The target is a tetratricopeptide repeat-containing protein from Micromonospora haikouensis.

Target sequence: MYLNRTLRLVPTTKVRDRATYVIRRASAQAQLGEADHAASLLAEAIPLIREAPSERNLRRVVRARQRLPFTKIDPRARALDAQLATLGA

Starting nanobody (VHH), numbered sequentially along the chain: EVQLVESGGGLVQPGGSLRLSCAASGGISETDATGWFRQAPGKEREFVAAILWFLQATAYADSVKGRFTISADNSKNTAYLQMNSLKPEDTAVYYCAKRSLFRPADWGQGTLVTVSS

Predicted structure:
């Protein structure tokens, strides 16, 4: 909605800040037990990290993913984990 | 800095198996990944598989899914590529790389895999 329109116009430095915001939201959702919402937010963060790389944001995504209660075979985890593996490669 | 030592290449018949190793010197951070790439004669280097060390998160090229398995042993700082059901099309020099979004990749020397009758 309003937030999505703002994202389309954000410069590269603001893309990094946007990634930080999305990842912090994901972490908050994970702490509230909203694992599916958290995973969705982490998936949204990955293209932002790819566009505006930040070691701090990558660490935040990895740590937030570790908190999620998904097994490695869970489809939600497999898709996210494949994207994370290619970011580091 | 980081040095990568590859091993395990060789000659194998179609349908056979090989296990490649990539030993890394130095520390492993929570965001470190190891990737395997390959280059056949006359072709560009292509992605094969990657693993993010701490999560054990993996990704594979479509051409190798179901046949190849990447793994990592953090206690030995070593990544492995188990290659099963090998085909002549898998013939290539296989390179491991320790990659970061924030600096150029560190590459191994390459190990030749030949799949031939």
């Amino acid at each position: 909605m309003y937030l999505n329109r703002t994202l389309r116009l954000v410069p590269t430095t603001k893309v990094r800040d946007r990634a930080t915001y999305v990842i912090r939201r994901a972490s908050a959702q994970a702490q509230l037990g909203e694992a599916d919402h958290a995973a969705s937010l982490l998936a949204e963060a990955i293209p932002l990290i790819r566009e505006a790389p930040s070691e701090r944001n990558l660490r935040r995504v990895v740590r937030a993913r570790q908190r999620l209660p998904f097994t490695k075979i869970d489809p939600r985890a497999r898709a996210l984990d494949a994207q994370l593996a290619t970011l580091g490669a | 800095e980081v040095q990568l030592v590859e091993s395990g290449g060789g000659l194998v018949q179609p349908g056979g198996s090989l296990r490649l190793s990539c030993a890394a010197s130095g520390g492993i951070s929570e965001t470190d990944a190891t990737g395997w790439f390959r280059q056949a004669p006359g072709k560009e280097r292509e992605f094969v598989a990657a693993i993010l060390w701490f999560l054990q998160a993996t990704a594979y090229a479509d051409s190798v899914k179901g046949r190849f398995t990447i793994s990592a042993d953090n206690s030995k700082n070593t990544a492995y590529l188990q290659m099963n059901s090998l085909k002549p099309e898998d013939t290539a020099v296989y390179y491991c790389a320790k990659r970061s979004l924030f600096r150029p990749a560190d590459w191994g020397q390459g190990t030749l895999v030949t799949v031939s009758s």

All structures here are computed, and every statement about binding is a prediction drawn from a modelled interface, not a measurement.

The first design, E30D+S100D, is predicted to impair binding relative to the starting nanobody. In CDR1, E30 lies against the target's R59 and forms a salt bridge with its R63, while S100 in CDR3 only grazes the target's G88. The variant cannot be placed reliably. Aspartate may be too short to preserve the salt bridge, but the two substitutions cannot be separated, and the starting sequence remains the current lead.

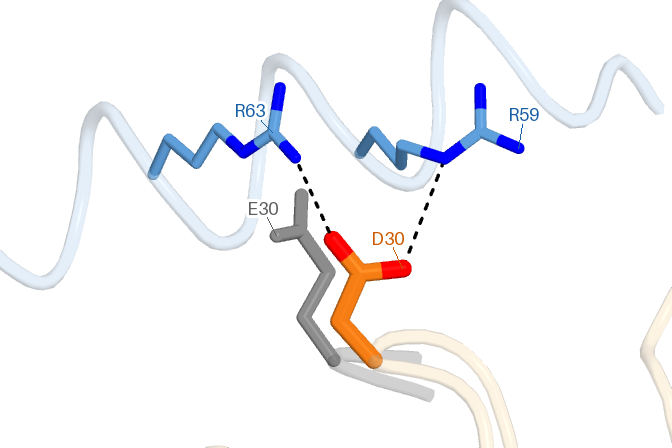
E30D near the target's R59 and R63, with the old side chain in gray, the new one in orange and target residues in blue. Dashes in these pictures mark polar contacts in a single prediction; some don't hold up in repeat predictions, and the text doesn't count them.

L52F, in CDR2, is predicted to impair binding. The original leucine rests against the target's L84, a nonpolar pairing on a helix, whereas phenylalanine yields no dependable model of the complex. The ring is also hydrophobic, so its size or flat shape may be the difficulty. L52 is retained.

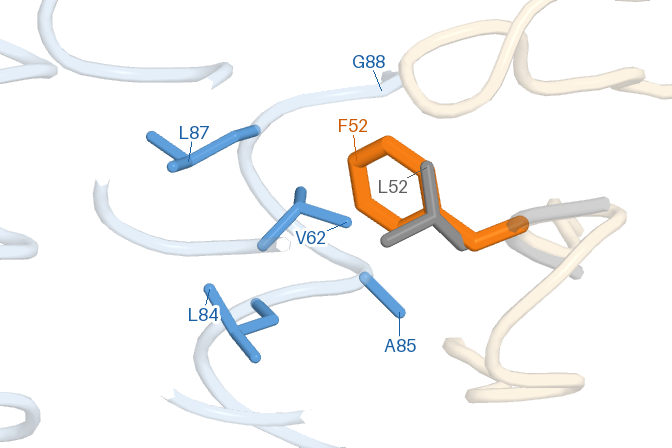
L52F with the target's V62, L84, A85, L87 and G88.

With F54G, also in CDR2, binding is predicted to improve. The phenylalanine makes only marginal contact with the target's Q66, whereas the glycine forms a hydrogen bond to that residue through its backbone. Removing the ring plausibly gives the loop the room or flexibility to present its main chain to the glutamine. This design becomes the current lead.

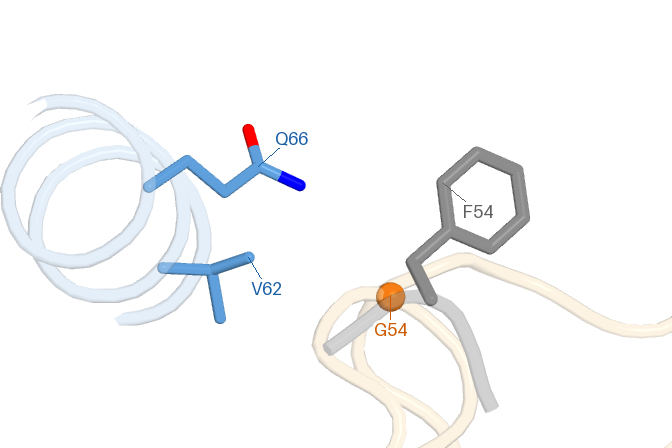
F54G beside the target's V62 and Q66.

L52G is predicted to impair binding severely. Glycine removes the side chain that meets the target's L84, and no reliable bound arrangement emerges. Since phenylalanine also fares poorly here, the site seems to need nonpolar bulk of a particular size and shape. The current lead keeps its leucine.

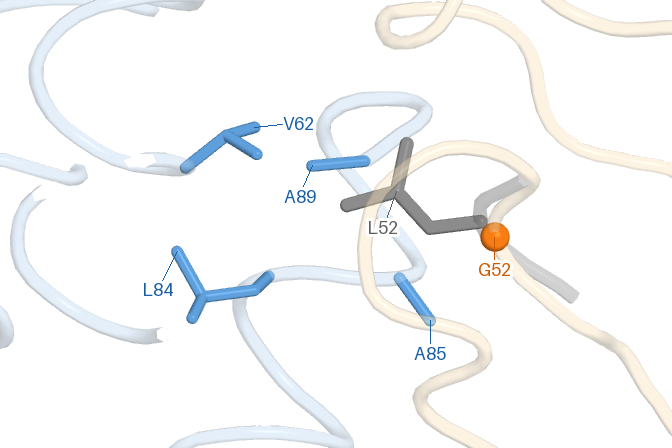
L52G with the target's V62, L84, A85 and A89.

The substitution G54I is predicted to impair binding. The backbone hydrogen bond to the target's Q66 gives way to a glancing contact. Elsewhere, the binder's A33 gains contact with the target's G88 and A89, and its L101 loses G88. Isoleucine thus behaves much like the original phenylalanine, suggesting that a bulky side chain hinders the backbone's approach. G54 stays.

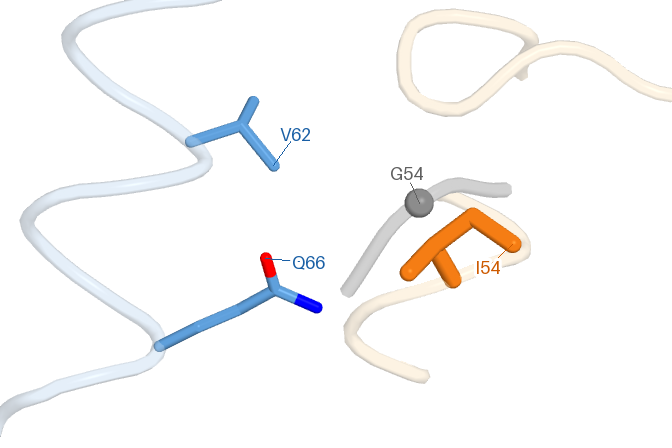
G54I beside the target's V62 and Q66.

For A59I, in CDR2, the prediction is impaired binding. Alanine sits against the target's A82, but isoleucine meets A85 instead. The binder's A33 and F47 pick up the target's G88 and A89 respectively, while in CDR3, R99 loses A89, L101 loses G88 and F102 loses L58. The larger side chain may shift the nanobody along the helix at the expense of CDR3, and it is not adopted.

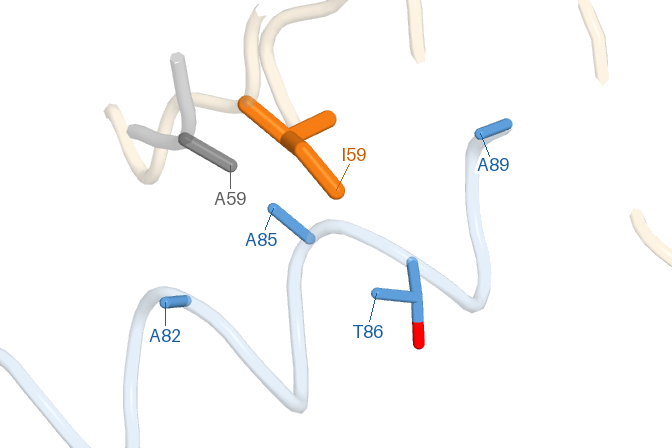
A59I with the target's A82, A85, T86 and A89.

Together, L52Y+L55V are predicted to impair binding greatly. In the current lead, L52 touches the target's L84, and L55 lies across its V62, R65 and Q66, with a backbone hydrogen bond to its K72. The variant's position on the target is uncertain. Tyrosine may share the difficulty of phenylalanine at position 52, and valine has less reach than leucine, but their separate effects are unknown. Both leucines are kept.

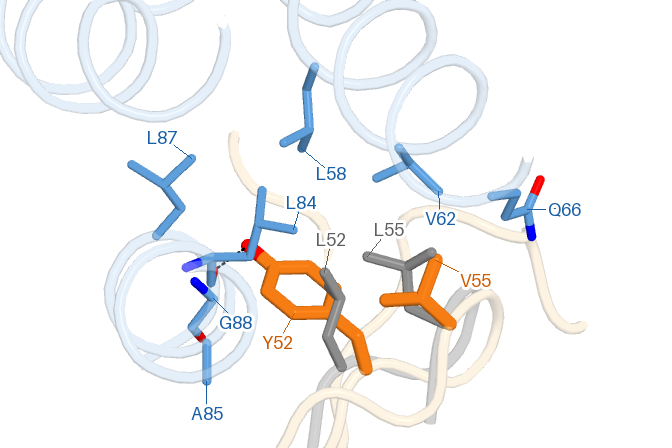
L52Y+L55V with target residues including V62, Q66 and L84.

A50L+A57E is predicted to impair binding sharply. These CDR2 alanines face the same target helix, A50 at A85 and A57 at D81, and replacing them leaves no trustworthy model of the complex. Leucine could crowd a close approach, and glutamate would bring a negative charge near an aspartate. Either could account for the result, and neither is carried forward.

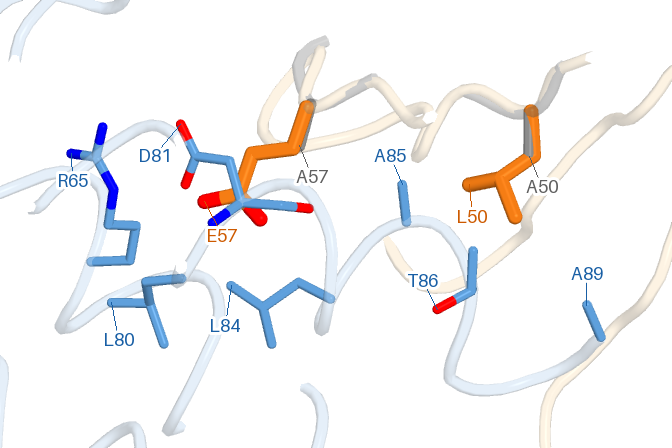
A50L+A57E laid onto the earlier design's pose, with target residues including D81 and A85.

T31S, in CDR1, is predicted to impair binding by a wide margin. Threonine contacts the target's L58 and R59, whereas the serine variant has no well-defined placement. Serine keeps the hydroxyl but lacks the methyl group, which points to nonpolar contact or branching as the useful feature. The current lead retains T31.

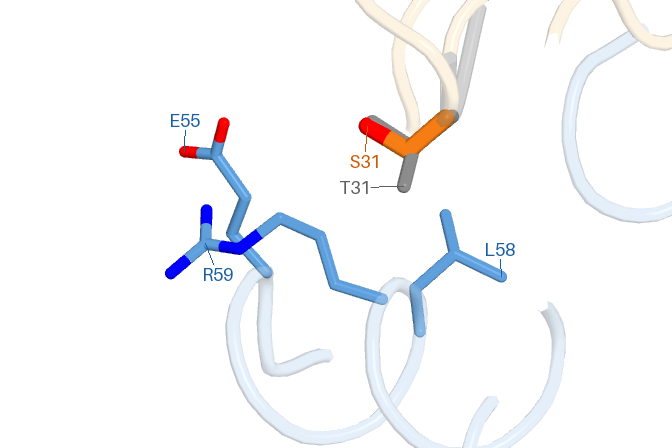
T31S with the target's E55, L58 and R59.

In CDR3, L101A is predicted to improve binding substantially. Leucine contacts the target's P53, L87 and G88, while alanine lies against its E55. The binder's E30 gains close contact with the target's R63 and its A33 with G88 and A89, although R99 loses A89 and F102 loses E55. The smaller residue may let CDR3 settle into a better fit, so a side chain that makes contacts is not necessarily helping. This design becomes the current lead, carrying F54G+L101A.

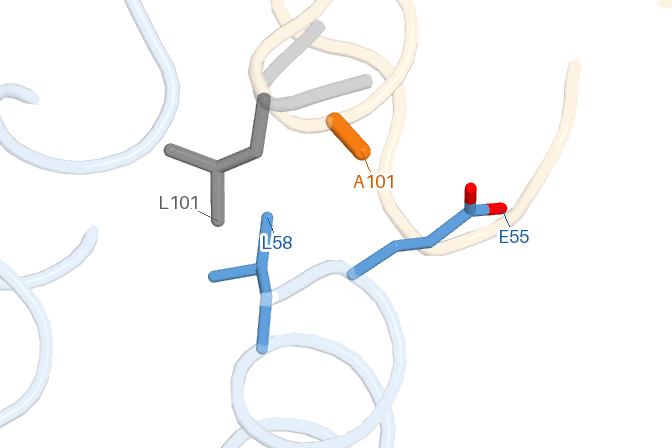
L101A with the target's E55 and L58, the old binder laid onto the new pose.

T31I is predicted to leave binding essentially unchanged. Isoleucine preserves the contacts with the target's L58 and R59 and extends to its E55 and V62, while the binder's E30 gains a salt bridge with R59. The added contacts do not explain the flat outcome. Taken with T31S, the result suggests that a branched side chain matters more than a hydroxyl here. The current lead stands.

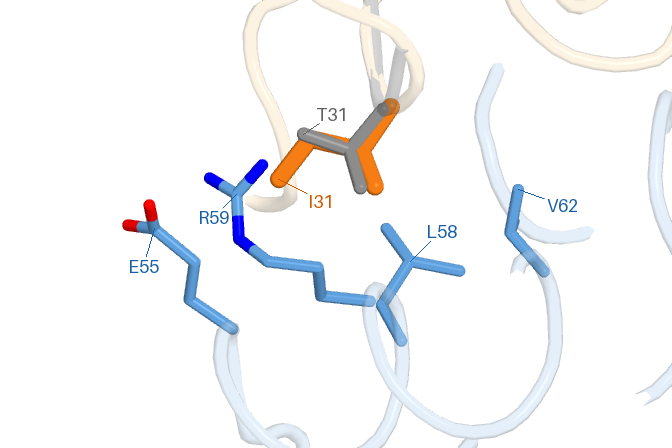
T31I with the target's E55, L58, R59 and V62.

A large impairment of binding is predicted for R103F. This CDR3 arginine forms a salt bridge with the target's E55, whereas phenylalanine makes no persistent contact with the target. The binder's E30 also loses its close fit against R63 and F102 loses L58, although R99 gains G88. The charge pair probably steadies the loop and, through it, other parts of the interface. R103 is retained.

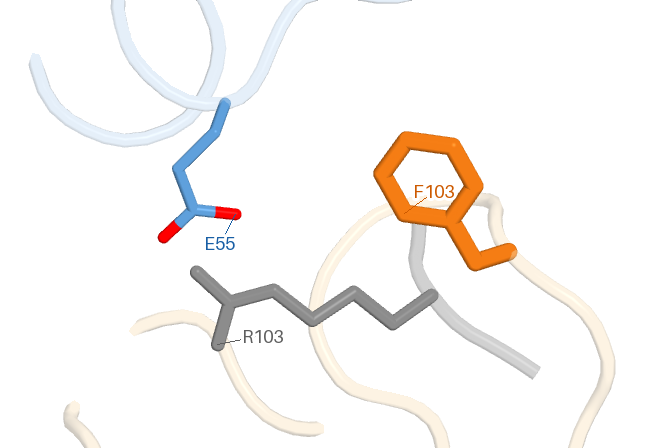
R103F near the target's E55.

The pair A33T+S100R is predicted to improve binding. In CDR1, threonine keeps the contacts that alanine makes with the target's G88 and A89. In CDR3, serine has no consistent partner, while arginine just reaches the target's E55. The binder's L55 meanwhile loses contact with L84. A fuller fit at position 33 or added positive charge near the glutamate could help, but the contacts do not single out either. Both substitutions enter the current lead.

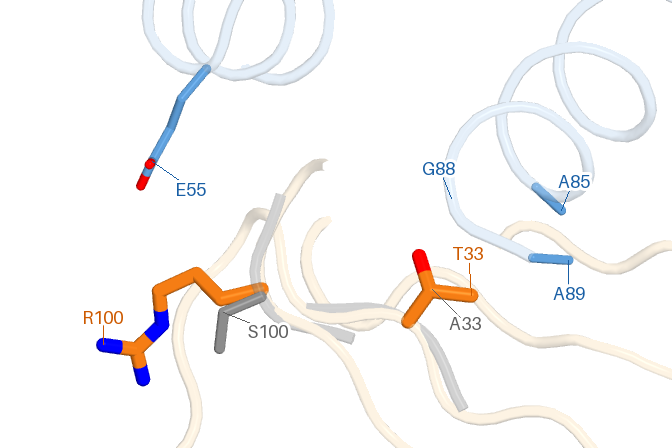
A33T+S100R with the target's E55, A85, G88 and A89.

A101L+R103T is predicted to impair binding markedly. The restored leucine exchanges contact with the target's E55 for P53, L58 and L87, and threonine gives up the salt bridge to E55 without finding a stable partner. That glutamate instead forms a hydrogen bond with the binder's T31 and a salt bridge with its R100. However, E30 loses its close fit against the target's R63, and F102 loses I49 and L58. Earlier single substitutions suggest that both changes contribute, with leucine perhaps competing for the surface that F102 occupies. Neither is kept.

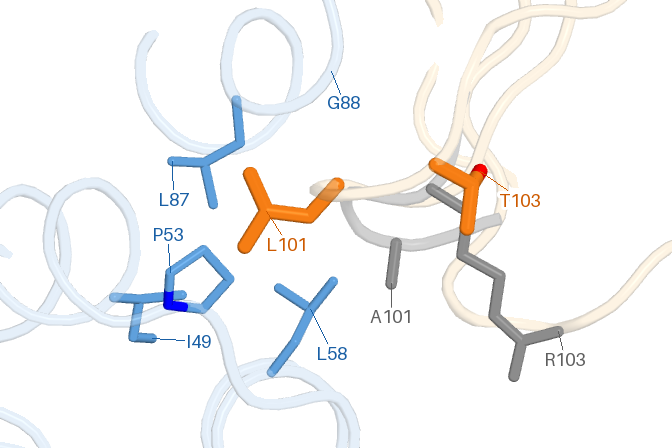
A101L+R103T with the target's I49, P53, L58, L87 and G88, the old binder laid onto the new pose.

With L52I+F102W, binding is predicted to be strongly impaired. Residue 52 moves from the target's L84 to its A85. Tryptophan keeps the phenylalanine's contacts with the target's I49, P53, S54, L58 and L87 and adds a hydrogen bond to the L87 backbone. The binder's L55 gains L84, while T33 loses G88. These modest shifts do not readily explain so large a drop. The earlier sensitivity of position 52 casts suspicion on isoleucine, but tryptophan cannot be cleared, and the current lead is unchanged.

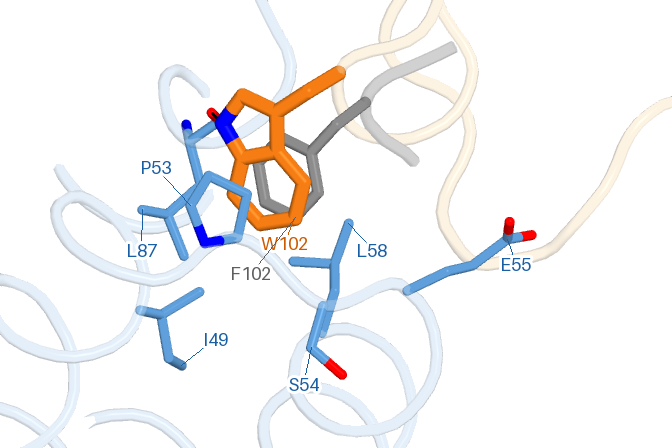
F102W with the target's I49, P53, S54, E55, L58 and L87.

L55F is predicted to impair binding. Phenylalanine retains the leucine's contacts with the target's V62, R65 and Q66 and also reaches its D81 and L84. The broader contact does not account for the outcome, though a rigid ring may fit less comfortably between these helical segments than leucine does. L55 stays.

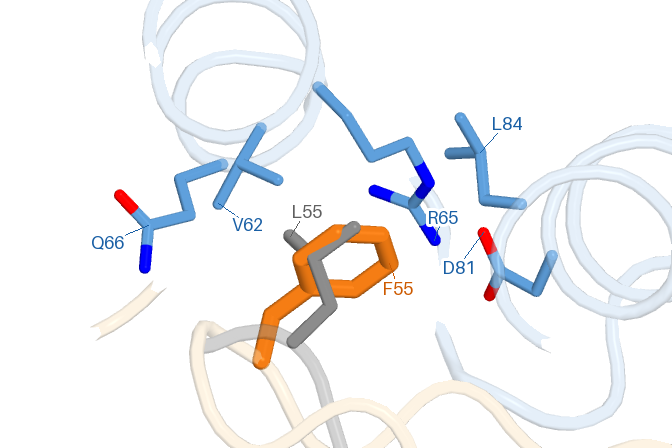
L55F with the target's V62, R65, Q66, D81 and L84.

Impaired binding is predicted for F102I. Isoleucine still touches the target's P53 and S54 and gains its E55, but loses I49, L58 and L87, while the binder's L55 gains L84. The aromatic ring apparently reaches a hydrophobic patch that the shorter, branched side chain cannot, so F102 is retained.

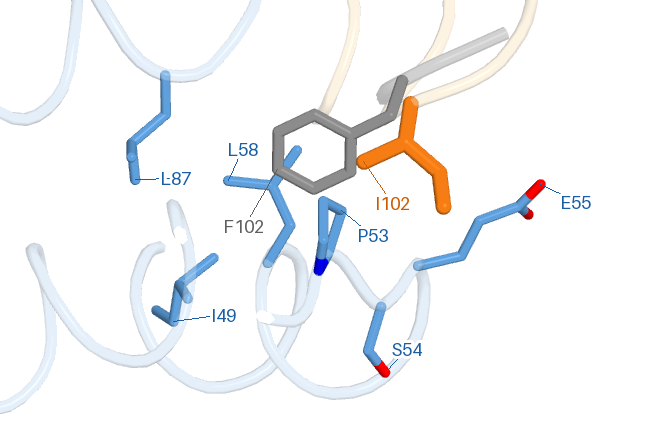
F102I with the target's I49, P53, S54, E55, L58 and L87.

The best design overall carries A33T+F54G+S100R+L101A. It is predicted to improve binding greatly over the starting nanobody, and its interface is modelled with confidence.

Final sequence: EVQLVESGGGLVQPGGSLRLSCAASGGISETDTTGWFRQAPGKEREFVAAILWGLQATAYADSVKGRFTISADNSKNTAYLQMNSLKPEDTAVYYCAKRRAFRPADWGQGTLVTVSS

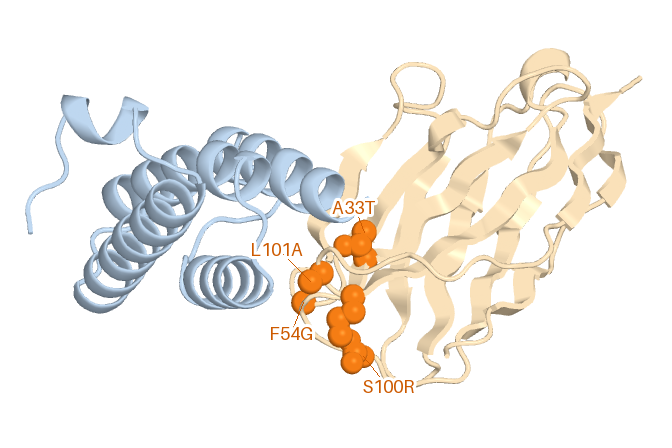
The whole final complex, with the target in pale blue, the binder in pale orange and the side chains that differ from the start as orange spheres.

The predictions favor a binder that combines closely fitted nonpolar side chains with well-placed charges. In CDR3, they favor phenylalanine at position 102 against the target's I49, L58 and L87, a small alanine beside it at 101, and arginine at 103 to pair with the target's E55. R99 hydrogen bonds to the target's G88 backbone, though it is never varied. In CDR1, E30 pairs with the target's R63, and a branched threonine or isoleucine at 31 suits its L58 and R59. T33 and R100 are supported only as a pair.

In CDR2, the predictions favor leucine at 52 against the target's L84, leucine at 55 against its V62, R65 and Q66, and glycine at 54, where the backbone can bond to Q66. Alanines at 50, 57 and 59 appear suited to the helix bearing the target's D81, A82 and A85, although only position 59 is tested alone. The changes to avoid are added bulk at binder positions 54, 55, 59 and 101, an aromatic ring or glycine at 52, a smaller side chain at 31 or 102, and loss of the positive charge at 103. Against this target, extra contacts alone do not ensure better predicted binding.